The target is a bacterial DUF1830 domain-containing protein.

Target sequence: MISSFELWLETEEYETDLDVTDPCDNFCSIAVTLADGRRYAMNVWTFNFLPLARYDDNYDIREGQEPAKYVLPPDLFVERLDRATLETVIVDLLAKNLMNPNWLCQPD

Starting nanobody (the binder), numbered sequentially along the chain: EVQLQASGGGLVQAGGSLRLSCAASRSSFRMIITGWYRQAPGKQRELVASIRQYRKPKYPDSVKGRFAISRDNAENTVYLQMNSLKPEDTAVYYCNTLGPFPREFWGQGTQVTVSS

Modelled complex:
Amino acid sequence: MISSFELWLETEEYETDLDVTDPCDNFCSIAVTLADGRRYAMNVWTFNFLPLARYDDNYDIREGQEPAKYVLPPDLFVERLDRATLETVIVDLLAKNLMNPNWLCQPD
Amino acid sequence: EVQLQASGGGLVQAGGSLRLSCAASRSSFRMIITGWYRQAPGKQRELVASIRQYRKPKYPDSVKGRFAISRDNAENTVYLQMNSLKPEDTAVYYCNTLGPFPREFWGQGTQVTVSS
């Protein structure tokens, strides 16, 4: 029997008229709630987002602004930020026992 | 329990400025997407600014160029700088935040009154 979970995906909370994003060039927060009640939260980037994360959106990068010398990484990198891809990734992480304990959210 | 603390409202003359703050009561509460809204008497609540790290802030045309939203991640606080205030900006201002746990939470409002 395959374990079930609930996936919350931040990008599904956006209004389409105001927040158009490319799923291959994006970032978001996700949360996973397992059937036994364990809740995980993690920051997720696409691989393509990493070079963009070096810039503050308030910088004018076209005018030779310097990118940041370092970035602090997300919890997880994925190819695409869409529900189908993320569900596949979460299934694989669960099957391989790779859910990081540091992603656990304590009950209130 | 998580609470949002919105503050900084008051009475100001037209052309003046105010800075509103929105802070979470607990450091473990993560403010993923934060929005400022306002509601004048007899009107629907409207978004006036939203912020998410790595995205350009968003503003409706009515406040663009006059209002600026910013985030201080170290203090887990979001600010709204309101410049060139007009009597039309008179409203109760609310902040909200979206996150996974809880999914959505609203702060108490702070009154902004702009006299002519």

All structures and binding effects described here come from computation, not measurement.

## Step 1: R55K/P57L

In the binder's CDR2, R55 lies against target Y14 and F27 and hydrogen-bonds to Y14, N26 and the F27 backbone. Binder P57 makes no lasting contact. The R55K/P57L variant should bind less tightly than the starting design, which remains the template. No reliable pose emerges. Lysine may be unable to reproduce arginine's spread of hydrogen bonds, though P57L could also contribute.

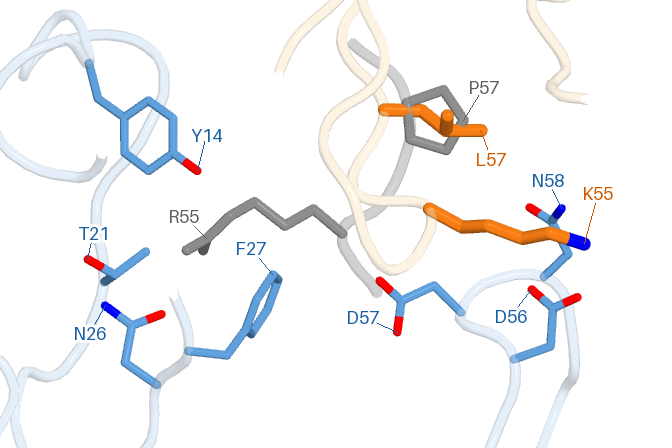
R55K/P57L laid onto the template's pose near target Y14, N26 and F27, with old side chains gray, new ones orange and target residues blue. Dashes in these pictures mark polar contacts in a single prediction; some don't hold up in repeat predictions, and the text doesn't count them.

## Step 2: F101S

Binder F101, in CDR3, rests on target A31, R39 and C105. Against the template, the predicted outcome for F101S is a loss. The variant cannot be placed with confidence. A small, polar serine probably leaves bare the surface that the ring covered.

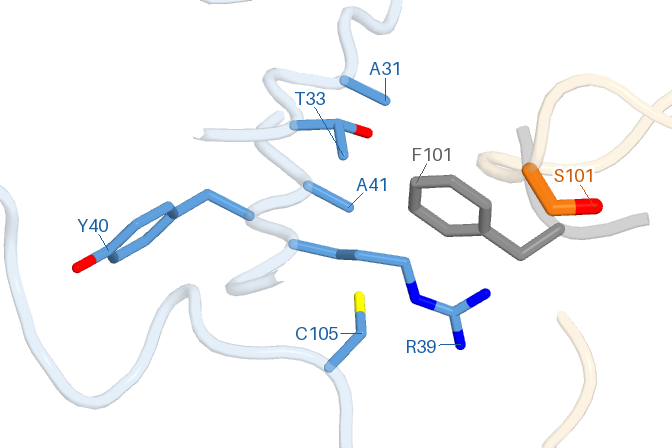
F101S laid onto the template's pose, beside target A31, R39 and C105.

## Step 3: Q53Y/R103Y

Binder Q53 (CDR2) only grazes target F27, while R103 (CDR3) leans on target W8 and forms a salt bridge with E13. Swapped into the template, Q53Y/R103Y is predicted to impair binding. The pose is uncertain. Tyrosine cannot keep the salt bridge, a plausible cost, but the two mutations are not separated.

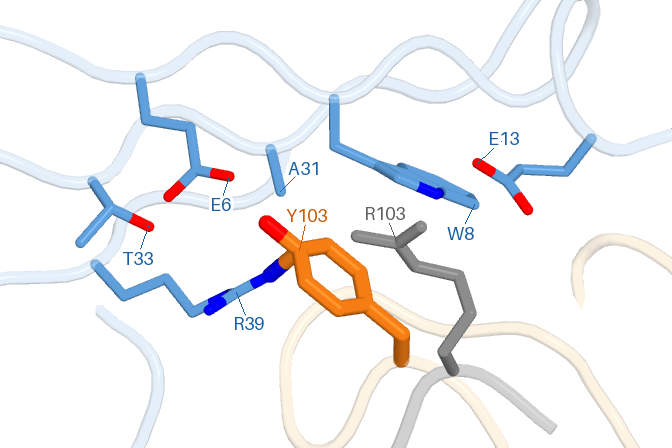
R103Y with target W8 and E13.

## Step 4: R55S

This mutation alone replaces the binder arginine that reaches target Y14, N26 and F27. The R55S variant should bind less tightly than the template. It has no dependable pose. Together with step 1, this suggests that the site benefits from arginine's length and flat, hydrogen-bonding tip.

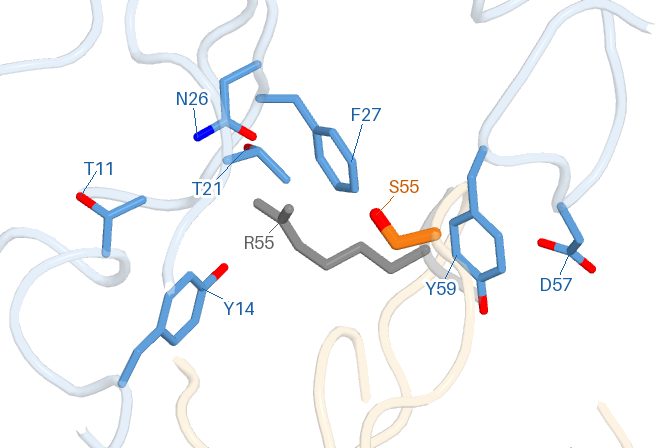
R55S near target Y14, N26 and F27.

## Step 5: Y54F

Binder Y54, in CDR2, sits in a hydrophobic patch formed by target F27, W45, F49 and A53. The computed outcome for Y54F is a gain, and the variant becomes the template.

F54 keeps the same partners, but the pose shifts. Binder K56 gains a salt bridge with target D60 and binder L98 meets target Y14, while R55 loses Y14 and its bond to the F27 backbone. The ring appears to matter more than the hydroxyl, and the gain may come from the shift.

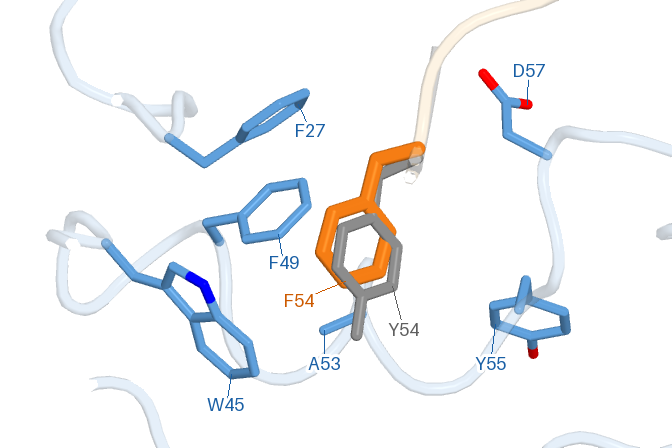
Y54F among target F27, W45, F49 and A53.

## Step 6: F54Y/P100I

Binder F54 occupies that hydrophobic patch, and P100, in CDR3, contacts target W8 and A31. In the model, F54Y/P100I severely impairs binding relative to the template. No convincing pose is found. Since the starting design accommodates Y54, suspicion falls on P100I, which removes a rigid residue that may shape the loop.

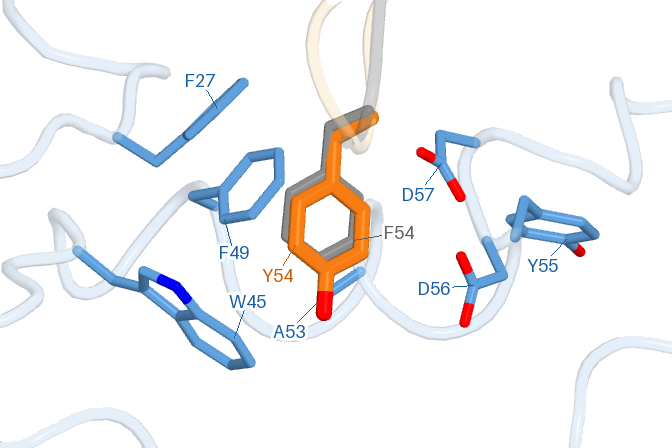
F54Y with target F27, W45, F49 and A53.

## Step 7: F101W

This mutation enlarges the binder ring that covers target A31, R39 and C105. The F101W variant should bind less tightly than the template.

W101 keeps R39 and C105 but loses A31. Binder P100 and R103 come away from target W8, L98 moves from target Y14 to W8, and R55 gains a salt bridge with target D19. In this template, the larger ring seems to unseat CDR3.

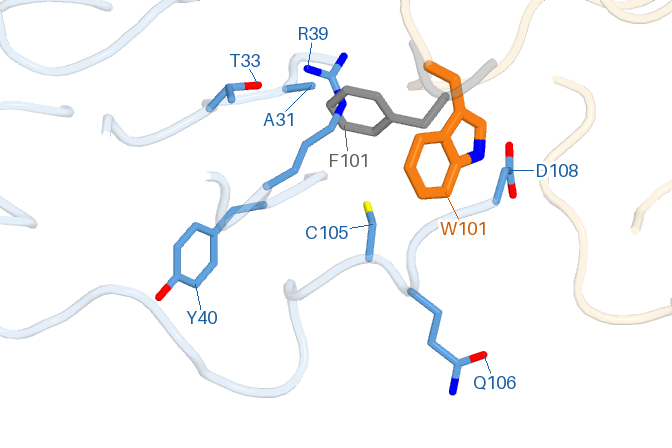
F101W beside target A31, R39 and C105.

## Step 8: L98K

Binder L98, in CDR3, lies against target Y14. Compared with the template, the expected outcome for L98K is a loss.

K98 forms a salt bridge with target E15 and a hydrogen bond to the E13 backbone, but the Y14 contact goes, as does the bridge from binder K56 to target D60. The new polar contacts may not repay those losses in this setting.

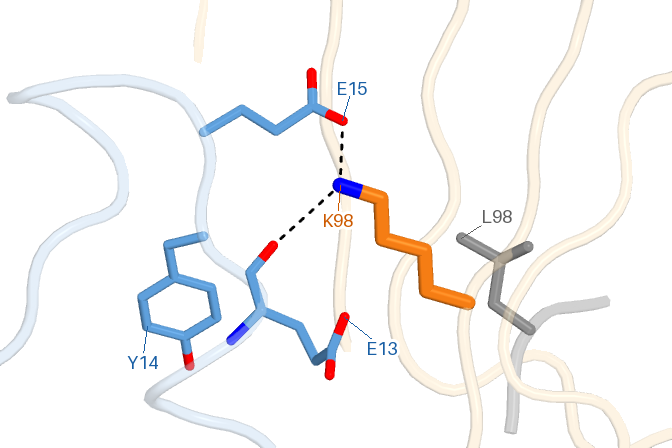
L98K near target E13, Y14 and E15.

## Step 9: I51Y/P102G

Binder I51 (CDR2) just brushes target N58, and P102 (CDR3) just brushes target D108. Introduced into the template, I51Y/P102G boosts predicted binding, and both mutations are carried forward.

Y51 has no consistent partner and G102 only skims target W8 and E13, but the pose shifts. In CDR1, binder R26 hydrogen-bonds to target Q106 and R30 to the target A41 backbone. Three binder–target contacts disappear: R55–N26, K56–D60 and L98–Y14. Glycine's flexibility may let the binder settle differently, although neither mutation is tested alone.

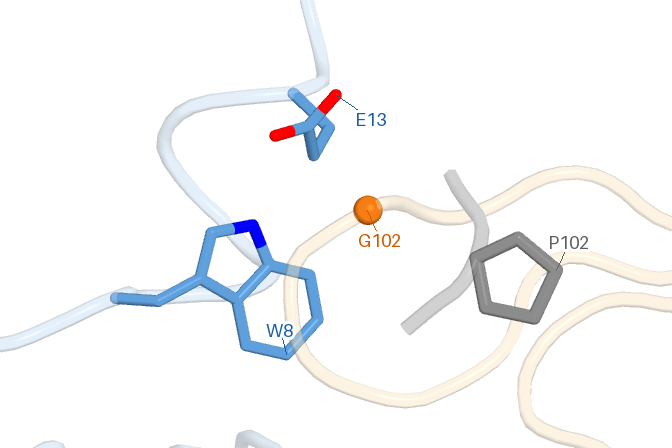
P102G near target W8 and E13, with the old binder laid onto the new pose.

## Step 10: R30K/R55I/L98F/F101V

Binder R30 holds target A41 and forms a salt bridge with D75. Binder R55 rests on target V20 and F27, L98 grazes W8, and F101 covers A31, V32 and R39. The R30K/R55I/L98F/F101V variant should bind far less tightly than the template. Its placement is unresolved. Replacing R55 and shrinking F101 were each unfavorable earlier, so several costs may add up.

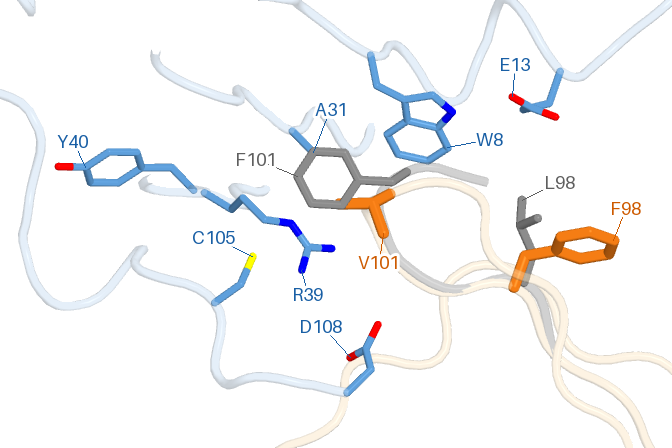
F101V and L98F laid onto the template's pose, near target W8, A31 and R39.

## Step 11: F54R/G99V

Binder F54 contacts target F27, W45, F49 and A53, while G99 (CDR3) lightly touches target W8. Relative to the template, the modelled outcome for F54R/G99V is a loss.

R54 still lies along the three aromatics and adds hydrogen bonds to target A53 and D57, and V99 remains marginal. Binder R55 regains its bonds to target N26 and F27, and K58 pairs with target D19, but R26 loses target Q106. Despite the extra polar contacts, a charge may suit this hydrophobic patch poorly. Valine could also strain CDR3.

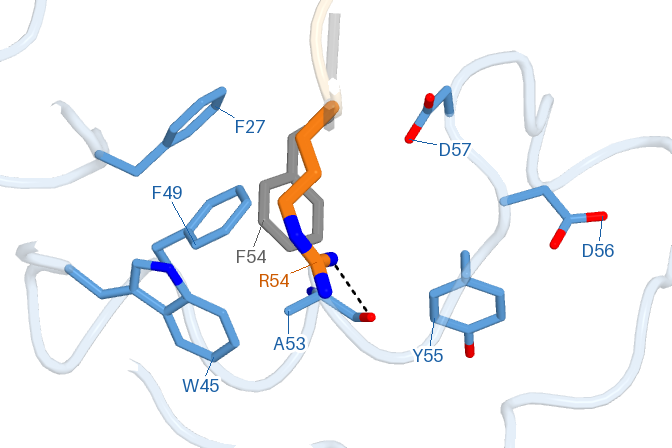
F54R among target F27, W45, F49, A53 and D57.

## Step 12: M31I/F54Y/L98K/F101W

Binder M31 (CDR1) has no regular partner, and F54 fills the hydrophobic patch. Binder L98 grazes target W8, and F101 covers target A31, V32 and R39. Swapped into the template, M31I/F54Y/L98K/F101W is expected to boost binding, and all four mutations are kept.

W101 spans target A31, R39, Y40, C105 and P107 and hydrogen-bonds to T33. Binder K98 and the G99 backbone engage target Y14, and P100 meets target W8, although R26 releases target Q106. I31 stays free, and Y54 keeps the same partners.

F101W and L98K were each unfavorable alone on an earlier template. They may need each other or the looser loop that G102 provides, but no single mutation can be credited.

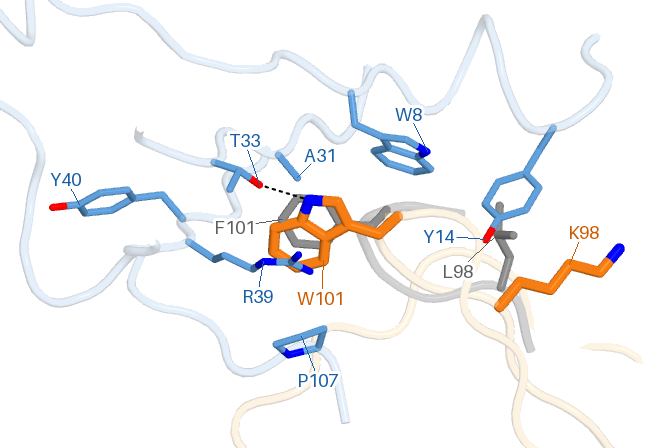
F101W and L98K with target Y14, A31, T33, R39, Y40 and P107.

## Step 13: R52V/W101L

Binder R52, in CDR2, forms a salt bridge with target E10 and leans on F27. Binder W101 covers the surface from target A31 to P107. The R52V/W101L variant should bind much less tightly than the template. No trustworthy pose results. Losing the charge, the broad ring or both is the likely cause.

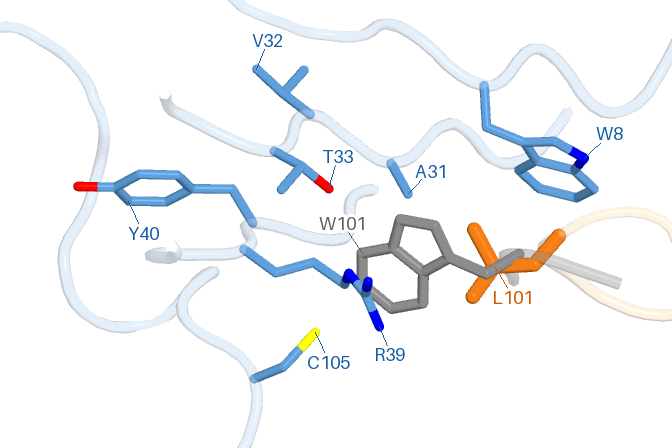
W101L near target A31, T33, R39, Y40 and C105.

## Step 14: F29Y

Binder F29, in CDR1, touches target P107. The predicted outcome for F29Y is a wash, so the template stays. Y29 makes no persistent contact, which suggests that the P107 contact contributes little.

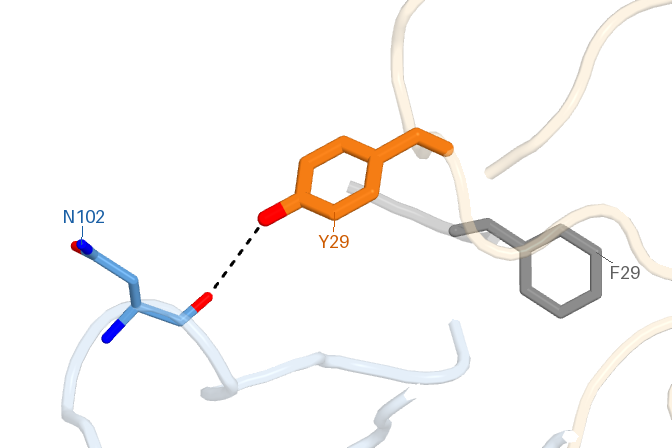
F29Y near target N102, with the old binder laid onto the new pose.

## Step 15: I32P/P57Y/P100E/R103Y

Binder I32 (CDR1) nestles against target W8, E10 and S29. Binder P57 touches target N58, P100 sits on W8 and A41, and R103 only skims Y14, P107 and D108. Placed in the template, I32P/P57Y/P100E/R103Y sharply impairs computed binding. The complex cannot be modelled reliably. Proline may distort CDR1, and glutamate would bring charge to a nonpolar contact, but the blame cannot be divided.

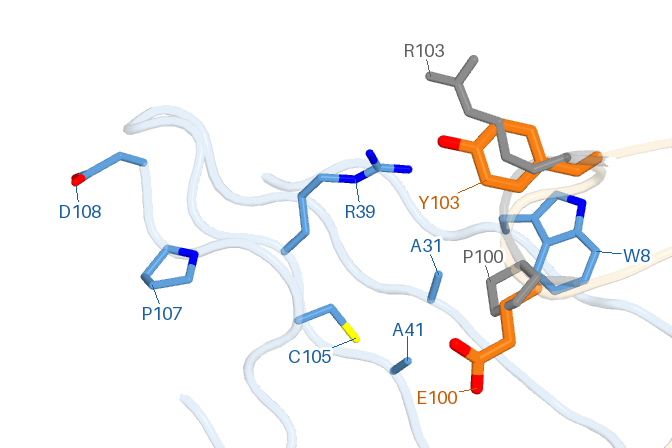
P100E and R103Y laid out near target W8, A41, P107 and D108.

## Step 16: S28Q/R30K/R55Q/W101V

Binder S28 (CDR1) brushes target C105, and R30 contacts target A41 and D75. Binder R55 lies on target F27, and W101 makes its broad contact around target R39. The S28Q/R30K/R55Q/W101V variant should bind far less tightly than the template. Its pose is again uncertain. Valine probably covers too little of the surface under W101, and replacing the two arginines may add to the cost.

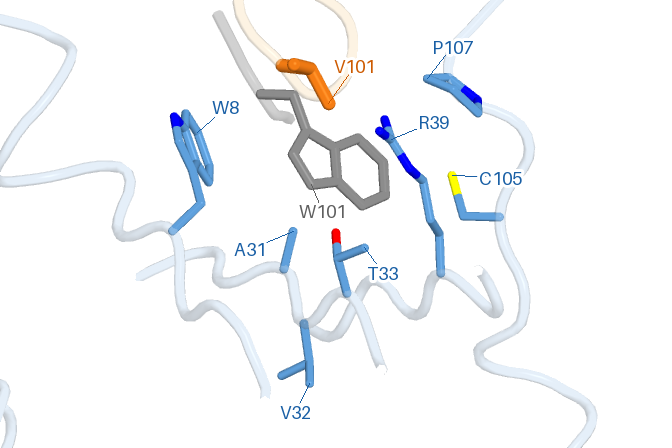
W101V laid onto the template's pose, near target A31, T33, R39, C105 and P107.

## The final design

The best design comes from step 12 and carries M31I/I51Y/L98K/F101W/P102G, with position 54 back to tyrosine. It is predicted to bind far better than the starting design, with moderate confidence in the modelled interface.

Final sequence: EVQLQASGGGLVQAGGSLRLSCAASRSSFRIIITGWYRQAPGKQRELVASYRQYRKPKYPDSVKGRFAISRDNAENTVYLQMNSLKPEDTAVYYCNTKGPWGREFWGQGTQVTVSS

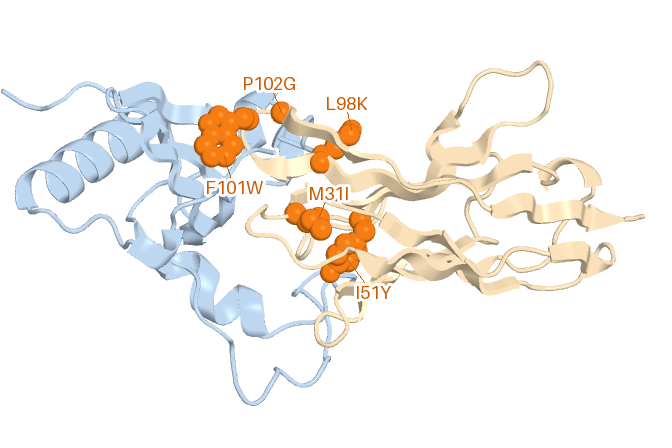
The final complex, with the target pale blue, the binder pale orange and side chains that differ from the start as orange spheres.

## What this target wants

The predictions favor aromatic side chains at two binder positions. Position 54 takes phenylalanine or tyrosine against target F27, W45, F49 and A53. Position 101 covers target A31, R39 and C105, and tryptophan is favored there only alongside the other final mutations.

They also favor keeping binder R52 for target E10, R30 for D75 and R55 beside F27, although only R55 is tested alone. Nonpolar binder I32 and P100 cover target W8, while I33, K98 and the G99 backbone meet target Y14. Binder Y51, introduced with G102, ends up hydrogen-bonded to target D57. Position 29 tolerates either phenylalanine or tyrosine.

Every variant with a smaller, nonaromatic residue at 101, a replacement for R55 or P100, or a charge at 54 is predicted to bind worse, though most carry other mutations too. Adding salt bridges or hydrogen bonds at the expense of existing packing is also best avoided.